# Designing a minibinder for the phosphocarrier protein NPr

The binder covers a surface with two parts: a positively charged patch built around two arginines, and a neighbouring hydrophobic helix rich in methionine. Both belong to the phosphocarrier protein NPr from Alphaproteobacteria.

Target sequence: MRRTAWQATVAEPAIQPVPHRMDVGIVNQRGLHARAAAKFVTVAEKFDAGVDVTHAGMTVSGHSIMGLMMLGAGRGETITITTTGPQGPQALAALARLVGAGFDEDD

Starting binder, 86 residues in four helices: SDEEEEADAEQDAEELLEVPGATNNMLLQLMLLDATRFAKKGMDVKKGWERLLEIMKEKGLPDDRFNDVKEKSKKIVDEVIAKANQ

Here is the predicted structure of the unmutated complex.
């Protein structure tokens, strides 16, 4: 027998589910204020996904407007969005687009 | 300044009420945050709470939602005031 069977097992690692993470810049004038936080939560709730948001070493749930507002992330600052779960990648893409679009606000 | 904090709280309430699908729980979280901030600065928590309720009525929050928010937020505000008086 060749070593093909055990090499194929070793040489073909399955892609393991991992948390998806992206750093996104705040571009709207008022940052993570009430309207922006509510839009973020509303988008996050569309997905079967855990969402964490980190700013300046503080991590809050992306499903909590109070948490998001307490981060105090303002224009020109960066937040890290971390998603998990079955729709983690889709949630991350949608949330990153929302943040990068300035929460669809006219500044 | 106290005037700036009051204006910020009012603007936040108006903005949240304009978001489609904004829930009573979101409104209550905002009111807890504002009450806590007012208490920390020695501002009039009850006055701020009454003003936020006024805005919700002016913006047309349906009576059943308004009554629910008013009842639950009163408990929140009473606790914030009680803690601030210790």
């Amino acid at each position: 027998m060749r070593r093909t069977a055990w090499q194929a097992t070793v040489a073909e690692p399955a892609i393991q589910p991992v948390p998806h993470r992206m750093d996104v810049g705040i571009v709207n004038q008022r940052g993570l204020h009430a309207r922006a936080a509510a839009k973020f939560v509303t988008v996050a709730e569309k997905f079967d996904a855990g969402v964490d948001v980190t700013h300046a070493g503080m991590t809050v749930s992306g499903h909590s407007i109070m948490g998001l507002m307490m981060l105090g992330a303002g224009r020109g600052e960066t937040i890290t969005i971390t998603t998990t779960g079955p729709q983690g990648p889709q949630a991350l893409a949608a949330l990153a687009r929302l943040v990068g679009a300035g929460f669809d606000e006219d500044d | 300044s106290d005037e700036e904090e009051e204006a910020d709280a009012e603007q936040d309430a108006e903005e949240l009420l304009e978001v489609p699908g904004a829930t009573n729980n979101m409104l209550l979280q905002l009111m807890l945050l504002d009450a806590t901030r007012f208490a920390k600065k020695g501002m009039d928590v009850k006055k701020g709470w009454e003003r936020l309720l006024e805005i919700m009525k002016e913006k047309g929050l349906p009576d059943d939602r308004f009554n629910d928010v008013k009842e639950k937020s009163k408990k929140i505000v009473d606790e914030v005031i009680a803690k601030a008086n210790q």

Every structure and outcome here comes from computation, not from laboratory measurement.

At the start, Asp12, Glu15 and Glu18 on binder helix 1 form salt bridges with the target's Arg30 and Arg35. Binder helix 2 lies against target Ile65, Met66 and Met69. Each mutant is made from, and compared with, the best design so far, called the incumbent.

## 1. E50D

What comes of shortening binder Glu50, a helix 3 residue with no stable target contact?

Computed binding goes up, and the mutant becomes the incumbent. The binder shifts on the target, but Asp50 makes no lasting contact that would explain the gain.

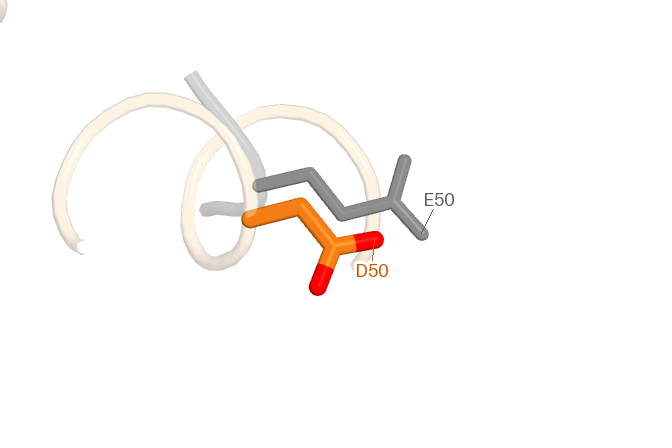
E50D, with the old side chain gray and the new orange; target residues, blue when drawn, are out of range here. Dashes in these pictures mark polar contacts in a single prediction; only those that persist from model to model count as bonds in the text.

## 2. L33M

Binder Leu33, on helix 2, rests against target Met69. How does methionine fare there?

It ranks lower, so leucine stays. The binder can no longer be placed reliably, perhaps because a more flexible side chain steadies this version of the interface less well.

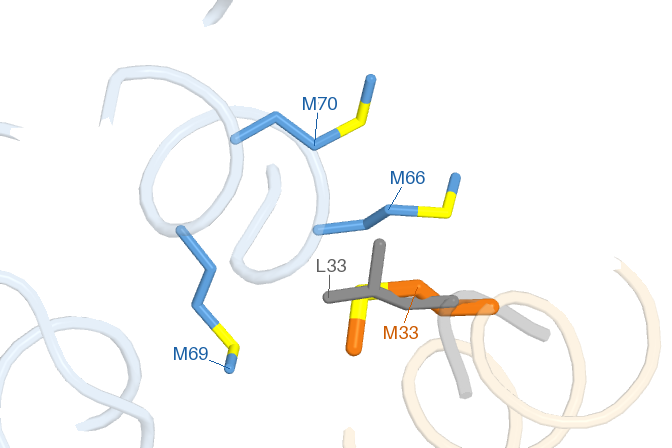
L33M beside target Met66, Met69 and Met70.

## 3. E15M

What if methionine replaces binder Glu15, which forms salt bridges with target Arg30 and Arg35?

Predicted affinity falls sharply, and the incumbent stands. No dependable binding mode emerges, probably because a neutral side chain cannot balance the two positive charges.

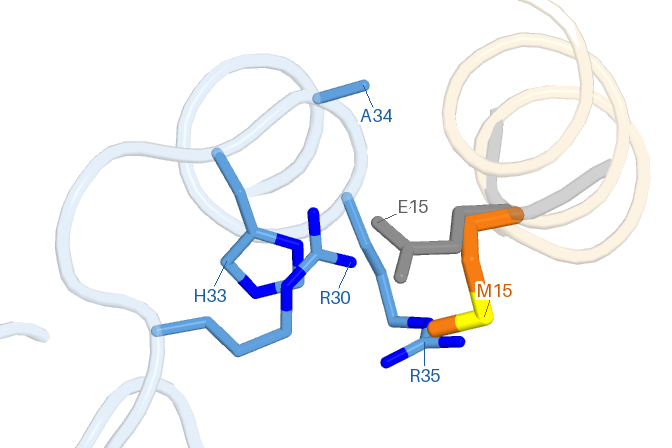
E15M among target Arg30, His33, Ala34 and Arg35.

## 4. N25E and L33M

On binder helix 2, Asn25 has no regular target partner, while Leu33 touches target Met69. What happens when both change?

The mutant ranks higher and takes over. In a shifted pose, Met33 meets target Met70, while Glu25 finds no stable partner. Binder Asp12 gains a hydrogen bond to the backbone of target Ala34, binder Met26 reaches target Met66, and binder Leu30 loses its packing against target Met69. Since L33M alone ranks lower, N25E appears to make the difference, possibly by favoring a pose that suits methionine.

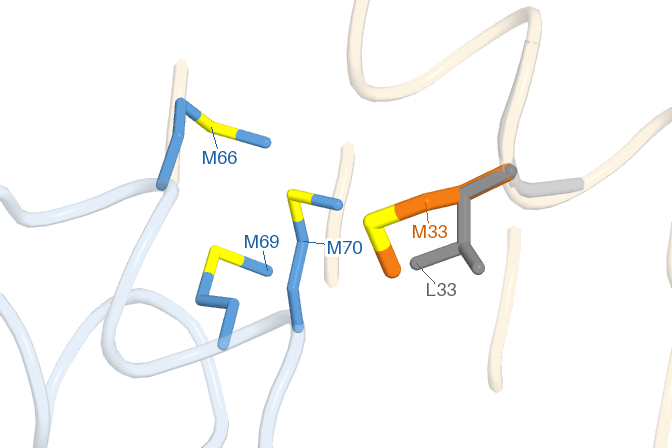
L33M with target Met66, Met69 and Met70.

## 5. M26E, M43Q and D78E

Binder Met26, on helix 2, lies against target Ile65 and Met66; binder Met43 in a loop and Asp78 on helix 4 lack stable contacts. What does replacing all three do?

Computed binding drops steeply, and the changes are discarded. The pose is uncertain. A charge against hydrophobic side chains is the likeliest cause, although M26E is not tested alone.

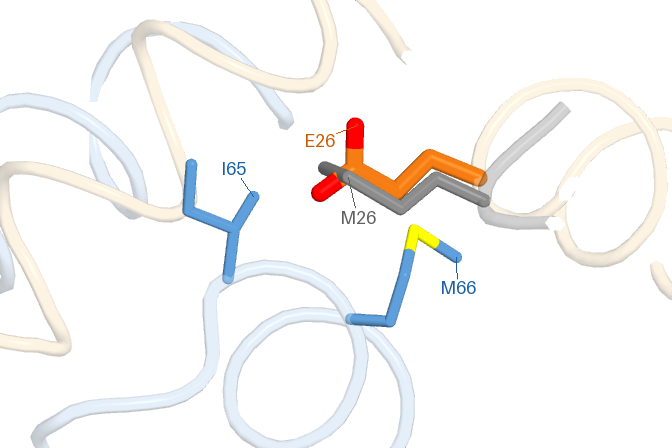
M26E facing target Ile65 and Met66.

## 6. E5D, A22I and M26E

What if binder Met26, still against target Ile65 and Met66, changes along with binder Glu5 on helix 1 and Ala22 in a loop, neither a regular contact?

This mutant ranks far lower and is set aside. It has no reliable pose, and the recurrence of M26E strengthens suspicion of that charge without proving the case.

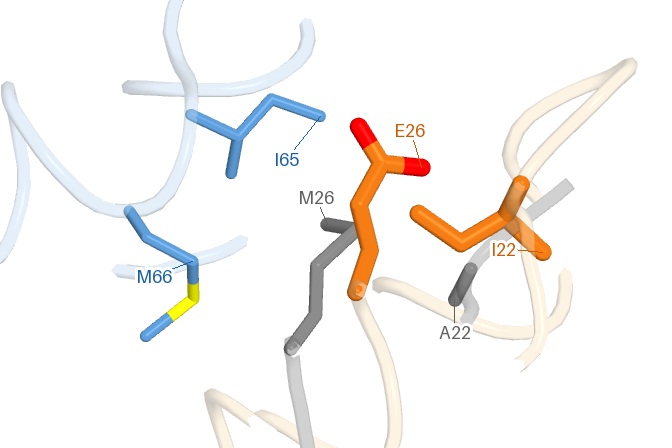
M26E and A22I near target Ile65 and Met66.

## 7. A7E, R37K and E79D

Binder Ala7, Arg37 and Glu79, on helices 1, 2 and 4, make no lasting target contacts. Does changing them matter?

Predicted affinity rises, and all three changes carry forward. None of the new residues engages the target consistently, and binder Leu16 loses a contact with target Met66, so the contacts leave the gain unexplained.

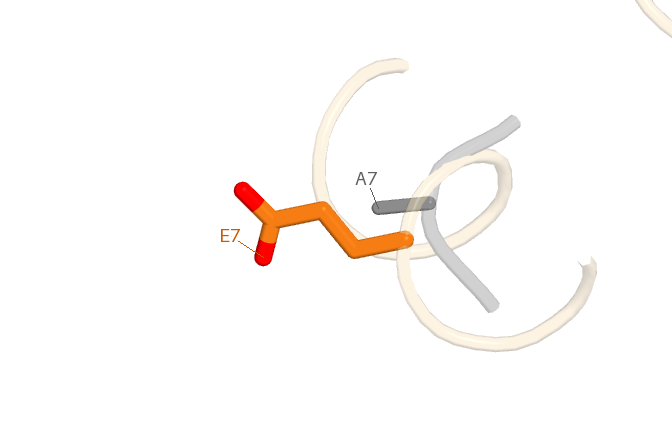
A7E, with no target residue nearby.

## 8. K37R, L52F and V69I

What follows when binder Lys37 returns to arginine while Leu52 on helix 3 and Val69 on helix 4 grow larger? None has a stable target partner.

The trio is predicted to boost binding and is kept. No contacts appear at these positions. Better packing within the binder is conceivable, but no single change can be credited.

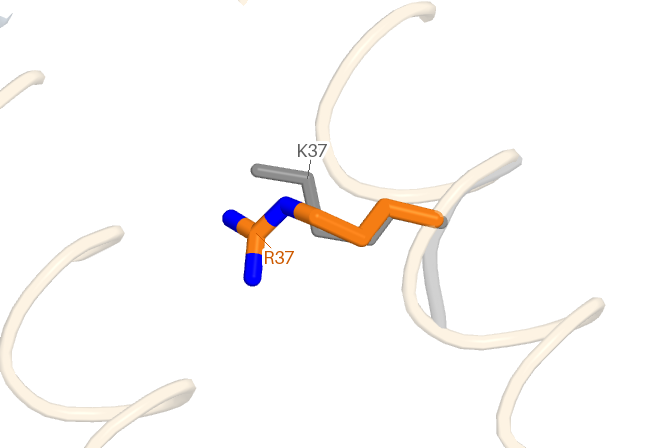
K37R, with no target residue in range.

## 9. D8A, L32K and D50E

Binder Asp8, on helix 1, now forms a salt bridge with target Arg30, while binder Leu32 on helix 2 and Asp50 have no firm contact. How do their replacements fare?

They rank far below the incumbent, which stays. The binder adopts a different pose, with none of the new residues holding the target. Losing the salt bridge plausibly contributes, though the mutant also undoes the helpful E50D and adds a lysine.

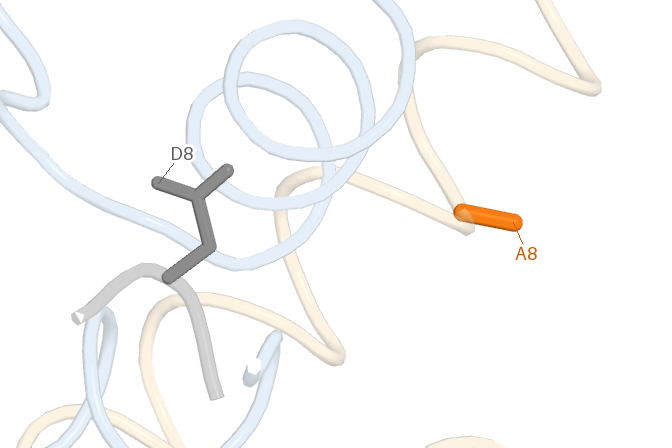
D8A, with no target residue close enough to draw.

## 10. L16W and E18D

On binder helix 1, Leu16 again touches target Met66, and Glu18 pairs with target Arg35. What does enlarging one and shortening the other do?

Computed binding goes down a long way, so neither is retained. The binder's placement is doubtful. Tryptophan may crowd the interface, or aspartate may fall short of the arginine.

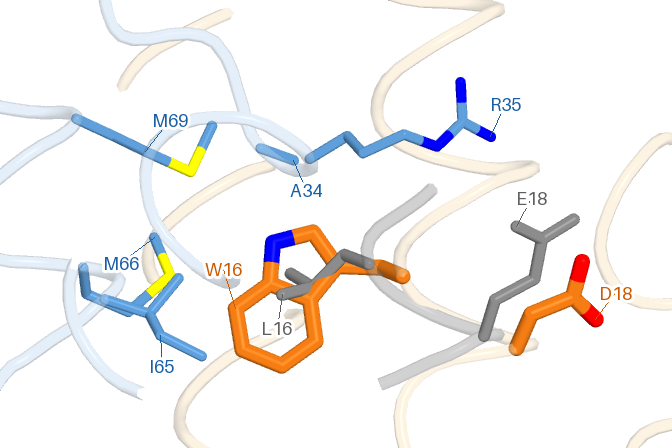
L16W and E18D near target Arg35, Ile65 and Met66.

## 11. E15W, L16F and M26V

Binder Glu15 bridges both target arginines and hydrogen-bonds to target His33 and the Arg35 backbone. Binder Leu16 and Met26 touch target Met66, with Met26 also on target Ile65. What if two aromatics and a valine take their places?

Predicted affinity falls heavily, leaving the incumbent in place. No convincing complex forms. Losing the Glu15 charge could suffice, as E15M suggests, though altered packing may add to the cost.

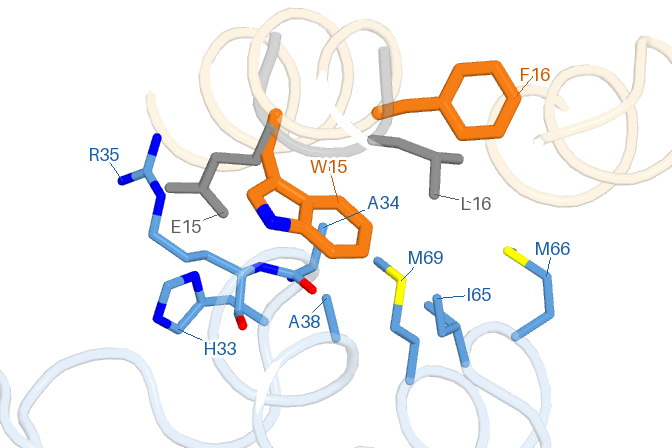
E15W and L16F near target His33, Arg35 and Met66.

## 12. D12G, E15Q and L30A

Binder Asp12 pairs with target Arg30 and touches target Ala34 and Met69, binder Glu15 holds both arginines, and binder Leu30 grazes target Met66 and Met69. What results from these three substitutions?

The mutant ranks much lower and is dropped. Its pose is unresolved, probably because two negative charges vanish: glutamine can hydrogen-bond but cannot form a salt bridge. Glycine may also loosen helix 1.

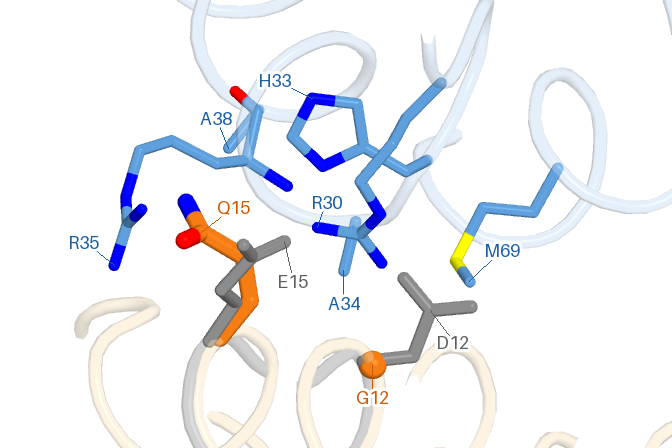
E15Q and D12G beside target Arg30, Ala34 and Arg35.

## 13. A13L

How does leucine do in place of binder Ala13, a helix 1 residue without a regular target contact?

It is predicted to diminish binding greatly, so alanine remains. Leu13 has no stable contact to account for this; its bulk might disturb how helix 1 sits within the binder.

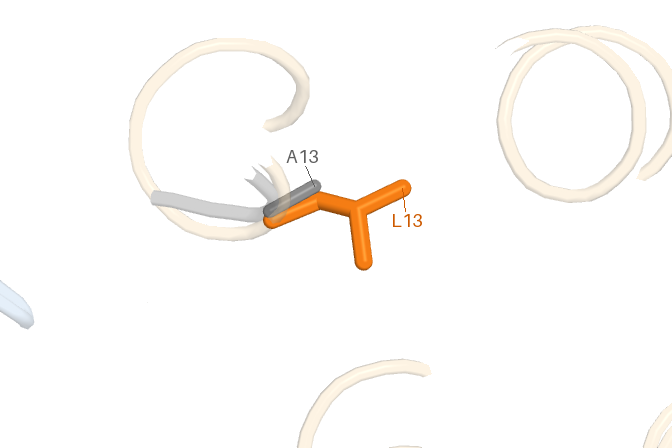
A13L, with no target residue nearby.

## 14. P62S

Binder Pro62 sits in a loop with no lasting hold on the target. What does serine do there?

Computed binding is essentially unchanged, and the incumbent keeps proline. Serine also lacks a target partner, which suggests a tolerant position.

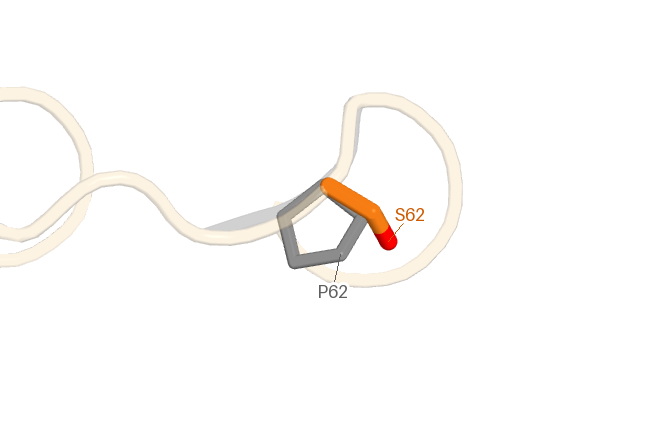
P62S, with no target residue in range.

## 15. M31V

What happens when valine replaces binder Met31, on helix 2 but without a stable target contact?

Predicted affinity rises, giving a new incumbent. Val31 makes no lasting contact itself, but binder Arg37 gains a hydrogen bond to the backbone of target Met69. The smaller side chain may let helix 2 settle differently.

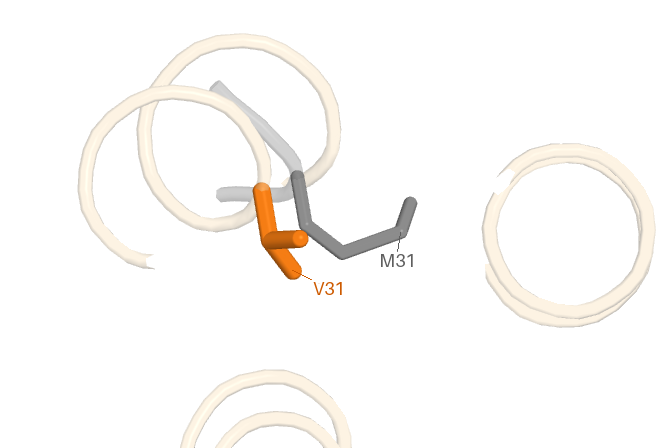
M31V, with no target residue close enough to draw.

## 16. L32K, R37Y and V77L

Binder Arg37 hydrogen-bonds to the backbone of target Met69 and Met70, whereas binder Leu32 and Val77, the latter on helix 4, lack firm contacts. What does this combination do?

Computed binding goes down sharply, and the mutant is rejected. Its placement is unreliable. Tyrosine probably cannot reproduce arginine's hydrogen bonds, but L32K, shared with mutant 9, is also suspect.

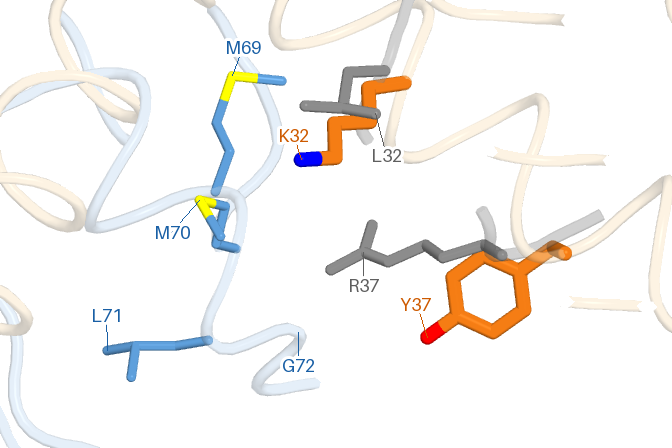
R37Y and L32K with target Met69, Met70, Leu71 and Gly72.

## 17. Q29R and L30I

On binder helix 2, Gln29 leans on target Met66, and Leu30 brushes target Met66 and Met69. How do arginine and isoleucine compare?

They rank far lower, and the incumbent holds. No clear pose emerges. A positive charge may suit this hydrophobic patch poorly, or isoleucine's branching may disrupt packing.

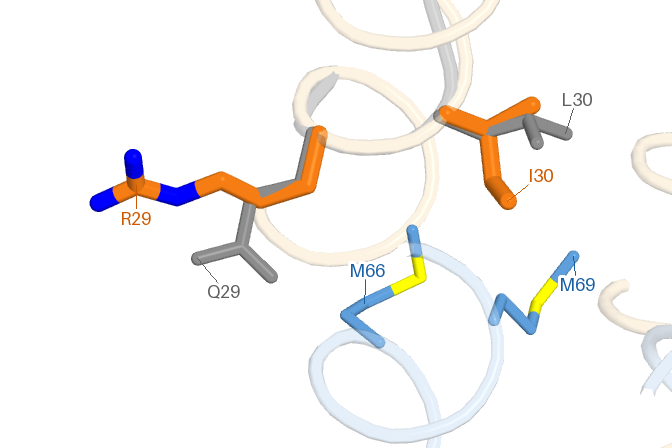
L30I and Q29R beside target Met66 and Met69.

## The resulting design

Mutant 15 is the overall best, ranking far above the start with a confidently predicted interface. It carries A7E, N25E, M31V, L33M, E50D, L52F, V69I and E79D.

Final sequence: SDEEEEEDAEQDAEELLEVPGATNEMLLQLVLMDATRFAKKGMDVKKGWDRFLEIMKEKGLPDDRFNDIKEKSKKIVDDVIAKANQ

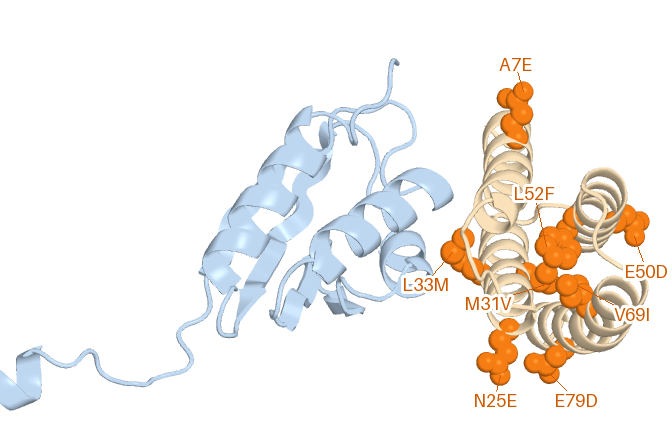
The final complex, with the target pale blue, the binder pale orange and side chains that differ from the start as orange spheres.

## What does NPr want from a binder?

The predictions favor an acidic face on binder helix 1: Asp8 and Asp12 for target Arg30, Glu18 for target Arg35, and Glu15 for both. The case for Glu15 is strongest, since it is the only one of these changed alone. Binder Gln11 adds a hydrogen bond to target Arg30.

Over the hydrophobic patch, they favor uncharged side chains: binder Val19 and Met26 on target Ile65, binder Gln29 on target Met66, and binder Met33, when accompanied by Glu25, on target Met69 and Met70. Binder Arg37 hydrogen-bonds to the backbone of those last two methionines.

The predictions argue against removing the interface acids or placing a bulky residue at binder position 13. Less certainly, because the changes come in groups, they disfavor charges at binder positions 26, 29 and 32, and aromatics at 16 and 37.